The target was a glyoxalase from Arcicella, with the sequence: MNRETDIKNIRPILTFEIEAEGELEKFQNEVLRPILKLQHELLKQIFKTYCDKRKGTFYKLSDKDKLIYIDQAVRKDMKFKHYLEGIITGVFTLEEYQNFLKNEEELTKRMVNLLVQRLQSGV

The starting binder was a nanobody, numbered sequentially along its chain: QLQLVESGGGLVQAGGSMRLSCAASRNVIVVLVGWHRQAPGKQRELVAKIDLGIITYADSVKGRFTISRDNTKNTVYLQMNSLKVEDTAVYYCAALFVADDRSYWGQGTQVTVSS

Computed backbone of the complex, before any changes:
Amino acid sequence: MNRETDIKNIRPILTFEIEAEGELEKFQNEVLRPILKLQHELLKQIFKTYCDKRKGTFYKLSDKDKLIYIDQAVRKDMKFKHYLEGIITGVFTLEEYQNFLKNEEELTKRMVNLLVQRLQSGV
Amino acid sequence: QLQLVESGGGLVQAGGSMRLSCAASRNVIVVLVGWHRQAPGKQRELVAKIDLGIITYADSVKGRFTISRDNTKNTVYLQMNSLKVEDTAVYYCAALFVADDRSYWGQGTQVTVSS
Repeated sequence: MNRETDIKNIRPILTFEIEAEGELEKFQNEVLRPILKLQHELLKQIFKTYCDKRKGTFYKLSDKDKLIYIDQAVRKDMKFKHYLEGIITGVFTLEEYQNFLKNEEELTKRMVNLLVQRLQSGV
Repeated sequence: QLQLVESGGGLVQAGGSMRLSCAASRNVIVVLVGWHRQAPGKQRELVAKIDLGIITYADSVKGRFTISRDNTKNTVYLQMNSLKVEDTAVYYCAALFVADDRSYWGQGTQVTVSS
């Protein structure tokens, strides 16, 4: 088994016709978005479990309030936020992790924004 | 599935202004959305985009064009000021829909800038 090669091989290739503007957007589009797509179905199940453990309040909300709920759950519940971040960073190659660290604060913000957006897309 | 419909194009004199609209069939908060244009004999190029609330402009339109969105109307706008003849093109609304990770394009709207 070669972890670095195998991790790259299981990712989808997402070809967006829009060129990346700078290093942060390049990492976002070449690393974060493919990993988010790879993890999409797992993230849906994780969020379902999160909601079920909280009496299923989410399911009773309007679509507008569901979007707000997702935003608050991912951004304000620090335990959940860090859990989700680990699911994404856990599939970085070692080189990608080193590159992530070079701009960790900004790339973490982009990662969290992508997680929120991905979960909201299911509403 | 995501549907995009552009409107607002037409003929305008150089120095003038025009606003393009792009109506989306889904909430625009869950898309990477932008405007592209294609002039006769040229390749399609990015004009402006909104990605995770971050706005990017092509150098050729910075300071003259403004992209915005209204999530309550599921609409994205391109305000074009100080128009030049070289801005003449078909303008396309494009979006990446996160739920299916696919790109969608509108039909295009012609913008013609006369001198």

All structures and binding outcomes described here were computed rather than measured.

For the Thr56Tyr and Asp100Gln variant, binding to the target probably deteriorated relative to the starting design. In the binder's CDR2, tyrosine rested against target Glu21 as threonine had, so the larger ring found no new partner. In CDR3, Asp100 had grazed target Lys37, whereas glutamine made no lasting contact. Removing a negative charge near that lysine may have been costly, but the replacements were not tested separately. The starting design remained the reference, the best so far and the basis for the next variant.

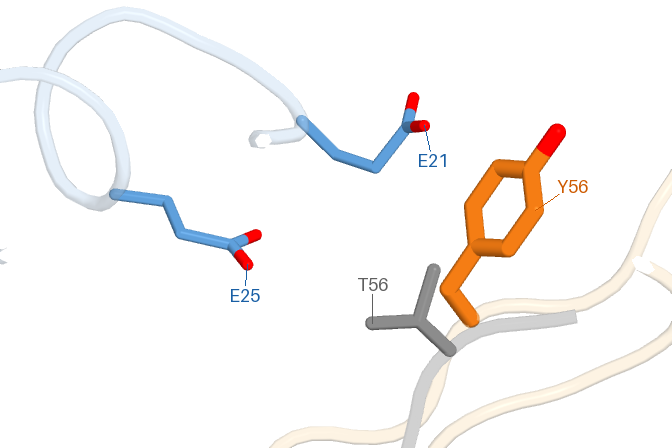
Thr56Tyr is shown near target Glu21 and Glu25, with the old side chain in gray, the new one in orange and target residues in blue. Only one of the repeated predictions is pictured each time, with dashes for its possible hydrogen bonds; a bond that most other predictions lack is treated as absent in the text.

Predicted affinity after Asp51Asn was essentially unchanged. This CDR2 aspartate formed a salt bridge with target Arg33 and a hydrogen bond with Gln28, but lay close to the like charge of Glu25. Neutral asparagine gave up the bridge and hydrogen-bonded to both Glu25 and Gln28, so lost attraction and relieved repulsion may have cancelled. Elsewhere, CDR1 gained packing while binder Leu96 lost its contact with target Phe16. The reference was kept.

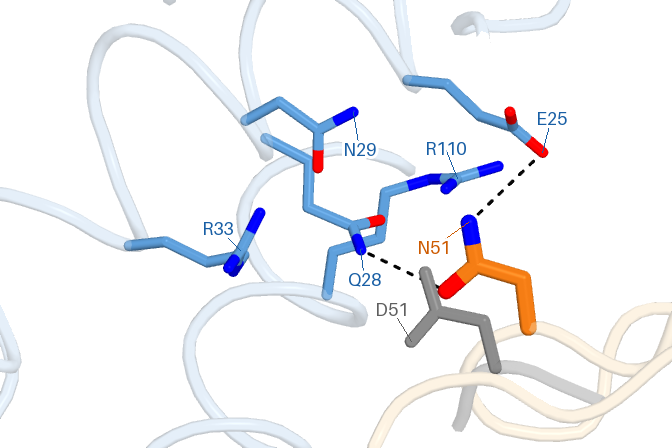
Asp51Asn is shown among target Glu25, Gln28 and Arg33.

With Val31Gly, the binder was predicted to hold the target more firmly. Valine and glycine at this CDR1 position both merely brushed target Gln117, so direct contact did not explain the gain. Nearby, however, binder Ile29 now packed against target Gln120 and Ser121, suggesting that the loop had settled differently on that helix. This variant became the reference.

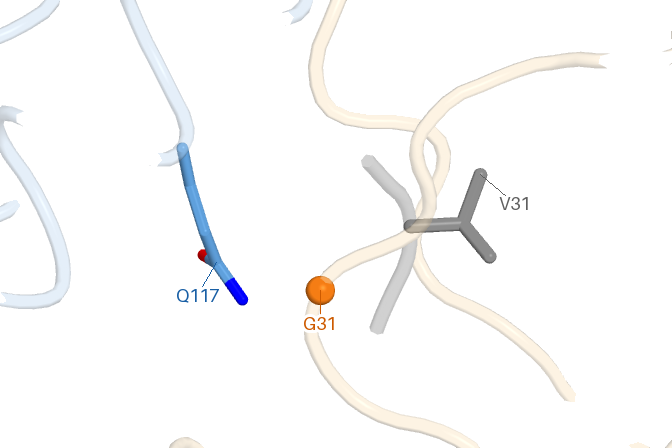
Val31Gly is shown beside target Gln117.

When Leu32Met and Asp101His were tried, modelled binding dropped. In CDR1, methionine preserved the leucine's contact with target Ile18. In CDR3, Asp101 had formed salt bridges with target Lys37 and Arg118. Histidine lay against both, as well as Leu14 and Arg33, and hydrogen-bonded to Arg118, but the bridges were gone. The likeliest reading was that broader packing could not replace a negative charge in this basic patch, although methionine may have contributed. Neither replacement was retained.

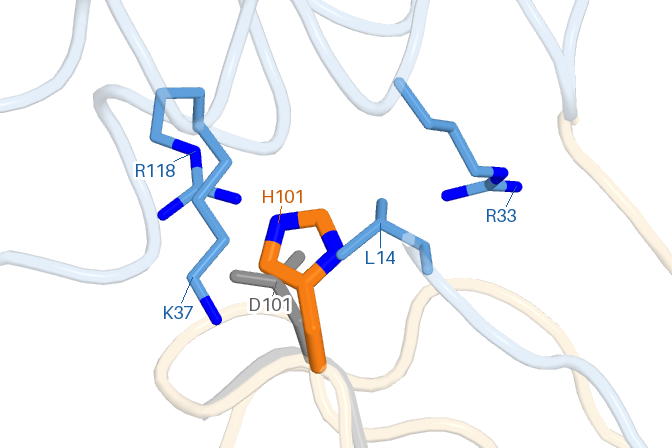
Asp101His is shown with target Leu14, Arg33, Lys37 and Arg118.

Predicted affinity for the Ala99Lys variant stayed about the same. Alanine and lysine at this CDR3 position each made only glancing contact with target Ser121. The long, charged side chain presumably remained in solvent, and the reference stood.

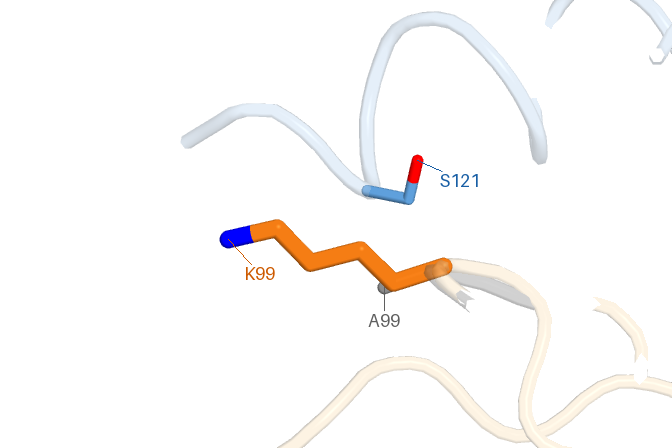
Ala99Lys is shown beside target Ser121.

For the Asp51Thr, Leu52Ser and Val98Thr variant, binding probably deteriorated sharply. Binder Thr51 hydrogen-bonded to target Gln28 and Arg33 but could not form the salt bridge. Its CDR2 neighbor Leu52 had packed against target Arg110, Asn113 and Leu114; serine still reached these residues and added hydrogen bonding, but offered far less nonpolar surface. In CDR3, Thr98 kept the valine's contacts with target Arg118 and Ser121 and lost Gln117. Poorer hydrophobic coverage of this helix was a plausible cause, though no single replacement could be blamed. The variant was discarded.

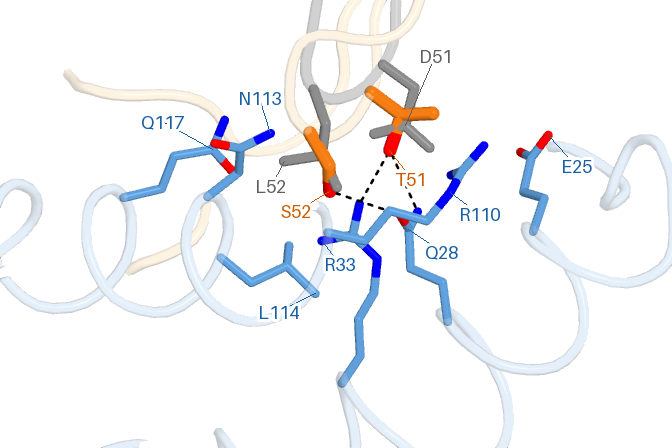
Leu52Ser and Asp51Thr are shown with target Glu25, Gln28, Arg33, Arg110, Asn113 and Leu114.

Computed affinity after Leu52Trp and Val98Trp was greatly reduced. The binder's leucine and valine had both fitted against the target helix running from Arg110 to Ser121. With tryptophans, the binder could not be placed reliably, leaving no new contacts to interpret. One or both rings may have been too bulky, and the reference was unchanged.

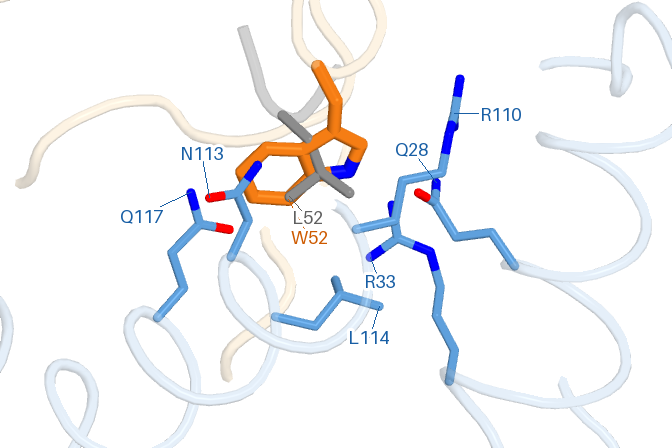
Leu52Trp is shown near target Arg110, Asn113, Leu114 and Gln117.

With Ile29Leu, Asp51Pro and Asp101Phe, the binder was expected to hold the target far less firmly. No dependable arrangement of the complex emerged. Leucine was a conservative replacement beside target Gln120 and Ser121, but proline and phenylalanine removed the carboxylates that had paired with target Arg33, Lys37 and Arg118. That loss, perhaps compounded by proline's constraint on the CDR2 backbone, could have accounted for the result. None was carried forward.

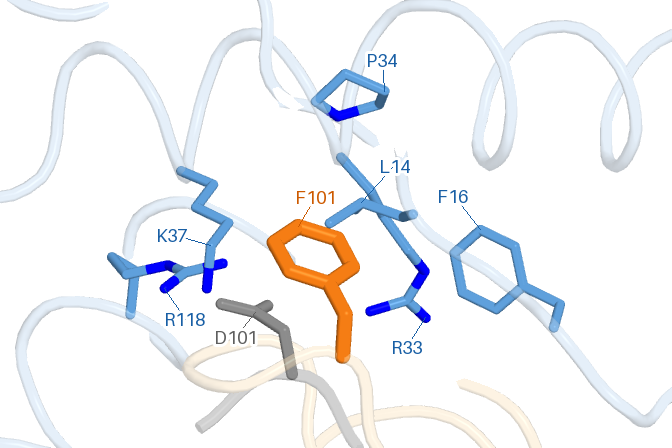
Asp101Phe is shown near target Arg33, Lys37 and Arg118, with the variant laid onto the reference's pose.

When Lys49Arg, Asp51Trp and Ala94Met were tried, modelled binding dropped steeply. In the reference, CDR2 Lys49 paired with target Glu25 and hydrogen-bonded to the backbone of Glu19, binder Asp51 occupied the adjoining polar site, and CDR3 Ala94 just reached target Ile18. All three replacements added bulk, so crowding was possible, but the variant's position on the target was too uncertain to confirm it. The reference stood.

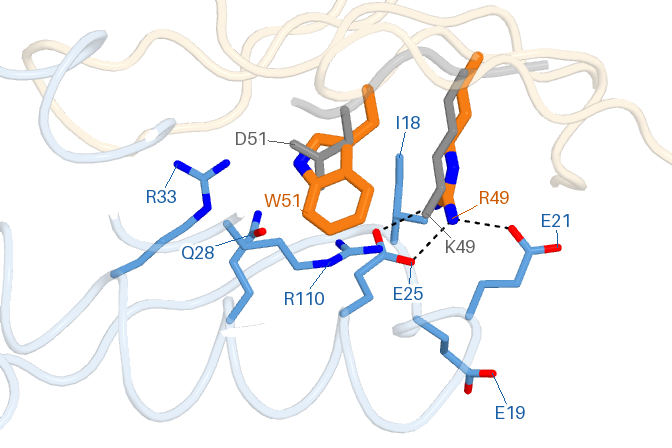
Asp51Trp and Lys49Arg are shown with target Glu19, Glu25, Gln28 and Arg33.

Predicted affinity for the Gly31Leu and Ser103Asp variant stayed roughly level. Leucine, like glycine, only skimmed target Gln117. In CDR3, Ser103 had scarcely met target Glu17, whereas aspartate packed along Phe16, Glu17 and Ile18 and hydrogen-bonded to the Glu17 backbone. Repulsion from that glutamate's side chain may have offset these gains. Meanwhile, binder Val30 took over from Ile29 against target Gln120 and Ser121, and binder Val98 lost contact with target Arg118. The variant was not adopted.

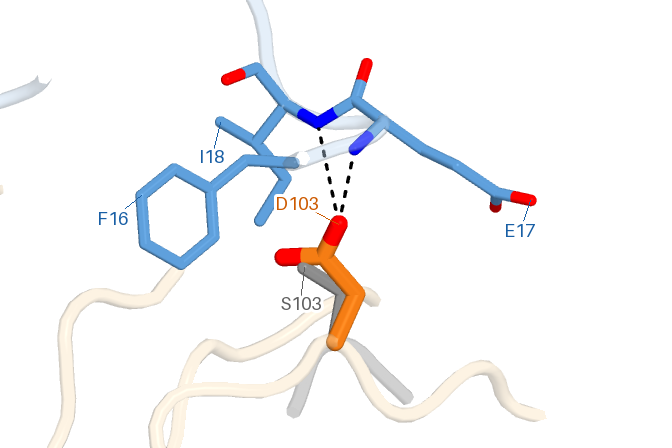
Ser103Asp is shown beside target Phe16, Glu17 and Ile18.

For the Leu96Glu variant, binding to the target probably weakened. This CDR3 leucine had lain against target Phe16 and Arg33. Glutamate retained only the Phe16 contact and formed no salt bridge with the arginine. The site therefore seemed to favor nonpolar packing despite the nearby positive charge, and the binder kept Leu96.

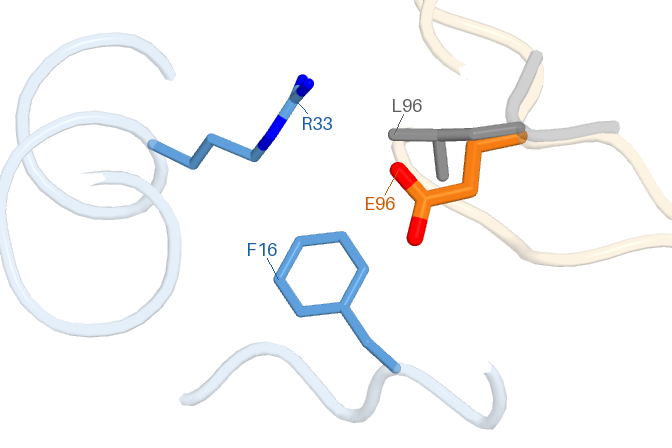
Leu96Glu is shown with target Phe16 and Arg33.

Predicted affinity after Leu52Tyr, Val98His and Ala99Thr was much reduced. The complex had no trustworthy geometry from which to read contacts. Binder position 99 had been peripheral and had tolerated lysine, so suspicion fell on positions 52 and 98, where rings again replaced aliphatic side chains facing the target helix around Leu114 and Arg118. The reference was kept.

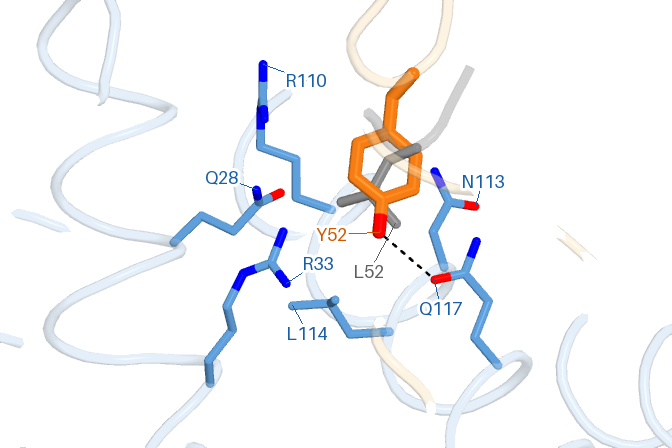
Leu52Tyr is shown near target Arg110, Asn113, Leu114 and Gln117.

With Lys49Ser, the binder was predicted to hold the target less firmly. Serine made no persistent contact, forfeiting both the salt bridge to target Glu25 and the hydrogen bond to the Glu19 backbone. Binder Asp51 no longer sat close to Glu25, but that relief was apparently insufficient. This isolated replacement suggested that the lysine's reach and charge mattered, and Lys49 stayed.

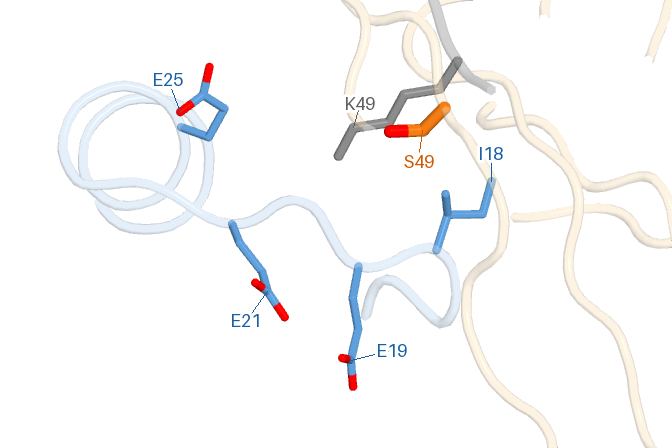
Lys49Ser is shown with target Ile18, Glu19, Glu21 and Glu25.

When Gly31Ser and Leu32Pro were tried, modelled binding held about steady. Ser31 made a backbone hydrogen bond with target Arg33, in place of glycine's faint contact with Gln117, and Pro32 covered target Ile18 as leucine had. A smaller nonpolar residue thus seemed adequate at binder position 32, but the pair offered no clear advantage and was not retained.

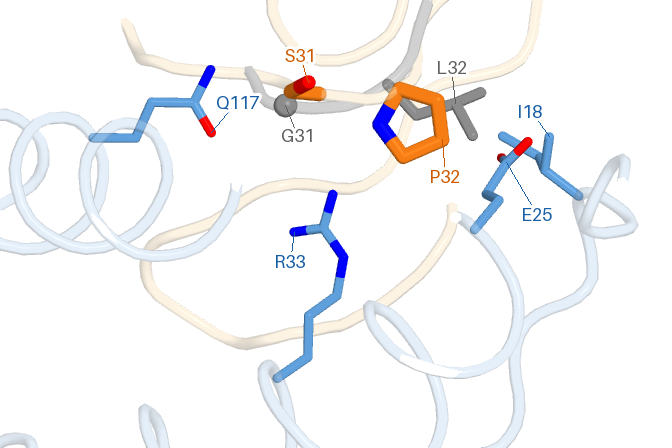
Leu32Pro and Gly31Ser are shown with target Ile18, Glu25, Arg33 and Gln117.

Predicted affinity for the Asp51Gln, Val98His and Ser103Asn variant went down. All three new binder residues formed hydrogen bonds: Gln51 with target Glu25, Gln28 and Arg33, His98 with target Arg33 and Gln117, and Asn103 with the target backbone at Thr15 and Glu17. However, the salt bridge to Arg33 disappeared, position 98 no longer lay against target Arg118 and Ser121, and binder Ile29 left target Gln120 and Ser121. Polar groups must shed water to pair, so the new bonds may have yielded too little to cover these losses. The reference stood.

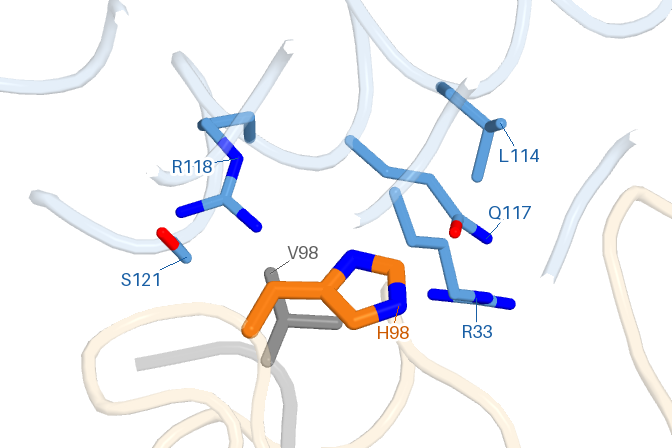
Val98His is shown among target Arg33, Gln117, Arg118 and Ser121.

For the Ile29Thr variant, binding probably persisted with little change. The smaller, more polar CDR1 residue stayed against target Ser121 but lost the isoleucine's contact with Gln120. The position appeared tolerant, and the reference kept isoleucine.

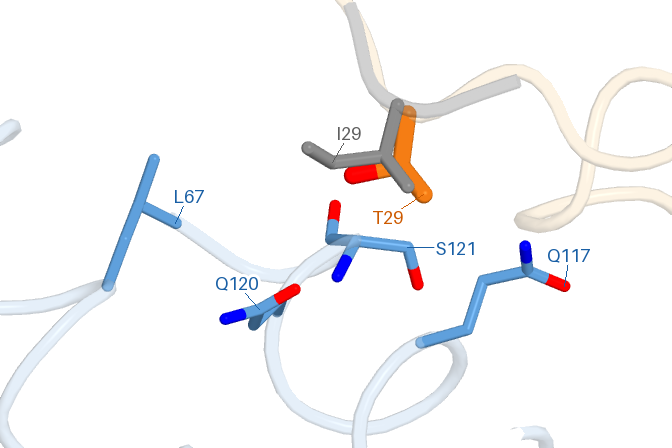
Ile29Thr is shown near target Gln117, Gln120 and Ser121.

Computed affinity after Ile29Val and Ser103Ile was improved. Valine preserved the contacts with target Gln120 and Ser121. Where serine had hardly engaged the target, Ile103 packed against its Phe16 and Ile18, and the binder's framework Trp105 also reached Ile18. Burial of this hydrophobic stretch of loop was the likelier source of the gain, although neither replacement was tested alone. The variant, still carrying Gly31, became the reference.

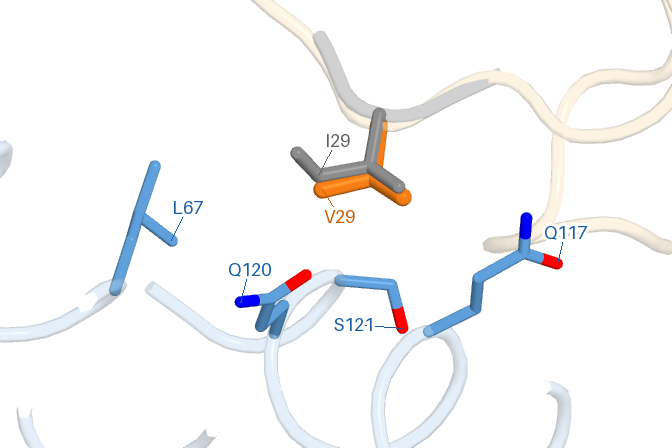
Ile29Val is shown near target Gln117, Gln120 and Ser121.

With Leu32Val, Asp51Asn and Ile103Thr, the binder was predicted to hold the target more firmly. Val32 maintained the contact with target Ile18. Asn51 again exchanged the salt bridge to target Arg33 and the repulsion from Glu25 for a hydrogen bond to Glu25, keeping the one to Gln28. Thr103 lay against target Glu17 and Ile18 instead of Phe16 and Ile18, while binder Ala94 gained the Ile18 contact that Trp105 lost. Because Asp51Asn alone had been neutral in the starting design, the gain may have depended on the other replacements or their combination; the contacts did not settle this. All three were retained.

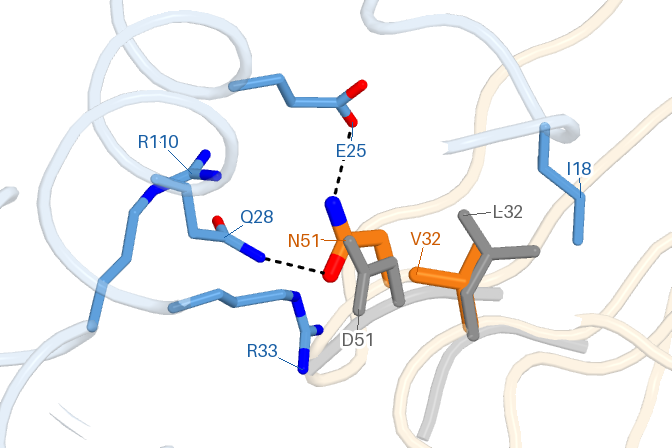
Asp51Asn and Leu32Val are shown with target Ile18, Glu25, Gln28 and Arg33.

This variant was the best overall, with a confidently modelled interface and far stronger predicted binding than the starting design. It differed from the start by Ile29Val, Val31Gly, Leu32Val, Asp51Asn and Ser103Thr.

Its sequence was: QLQLVESGGGLVQAGGSMRLSCAASRNVVVGVVGWHRQAPGKQRELVAKINLGIITYADSVKGRFTISRDNTKNTVYLQMNSLKVEDTAVYYCAALFVADDRTYWGQGTQVTVSS

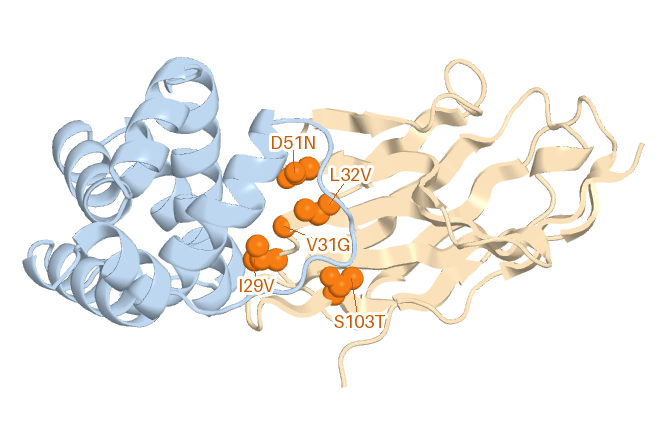
The whole final complex is shown with the target in pale blue, the binder in pale orange and the side chains that differ from the start as orange spheres.

Taken together, the predictions favored a binder that combined modest aliphatic side chains with well-placed charges. Binder Val29, Leu52 and Val98 covered the target helix from Arg110 to Ser121, and glycine was preferred to valine at position 31. The target loop from Phe16 to Ile18 was met by binder Val32, His36, Ala94, Leu96 and Trp105, with a branched isoleucine or threonine at position 103 in improved variants. The charged anchors were binder Lys49, facing target Glu25, and binder Asp101, facing target Lys37 and Arg118. Position 51, between opposite target charges, suited a short asparagine or aspartate.

The predictions most directly disfavored shortening Lys49 to serine and placing glutamate at position 96. On the weaker evidence of combined replacements, they also argued against rings at positions 52 and 98, proline or tryptophan at 51, loss of the negative charge at 101, and trading nonpolar packing for additional hydrogen bonds.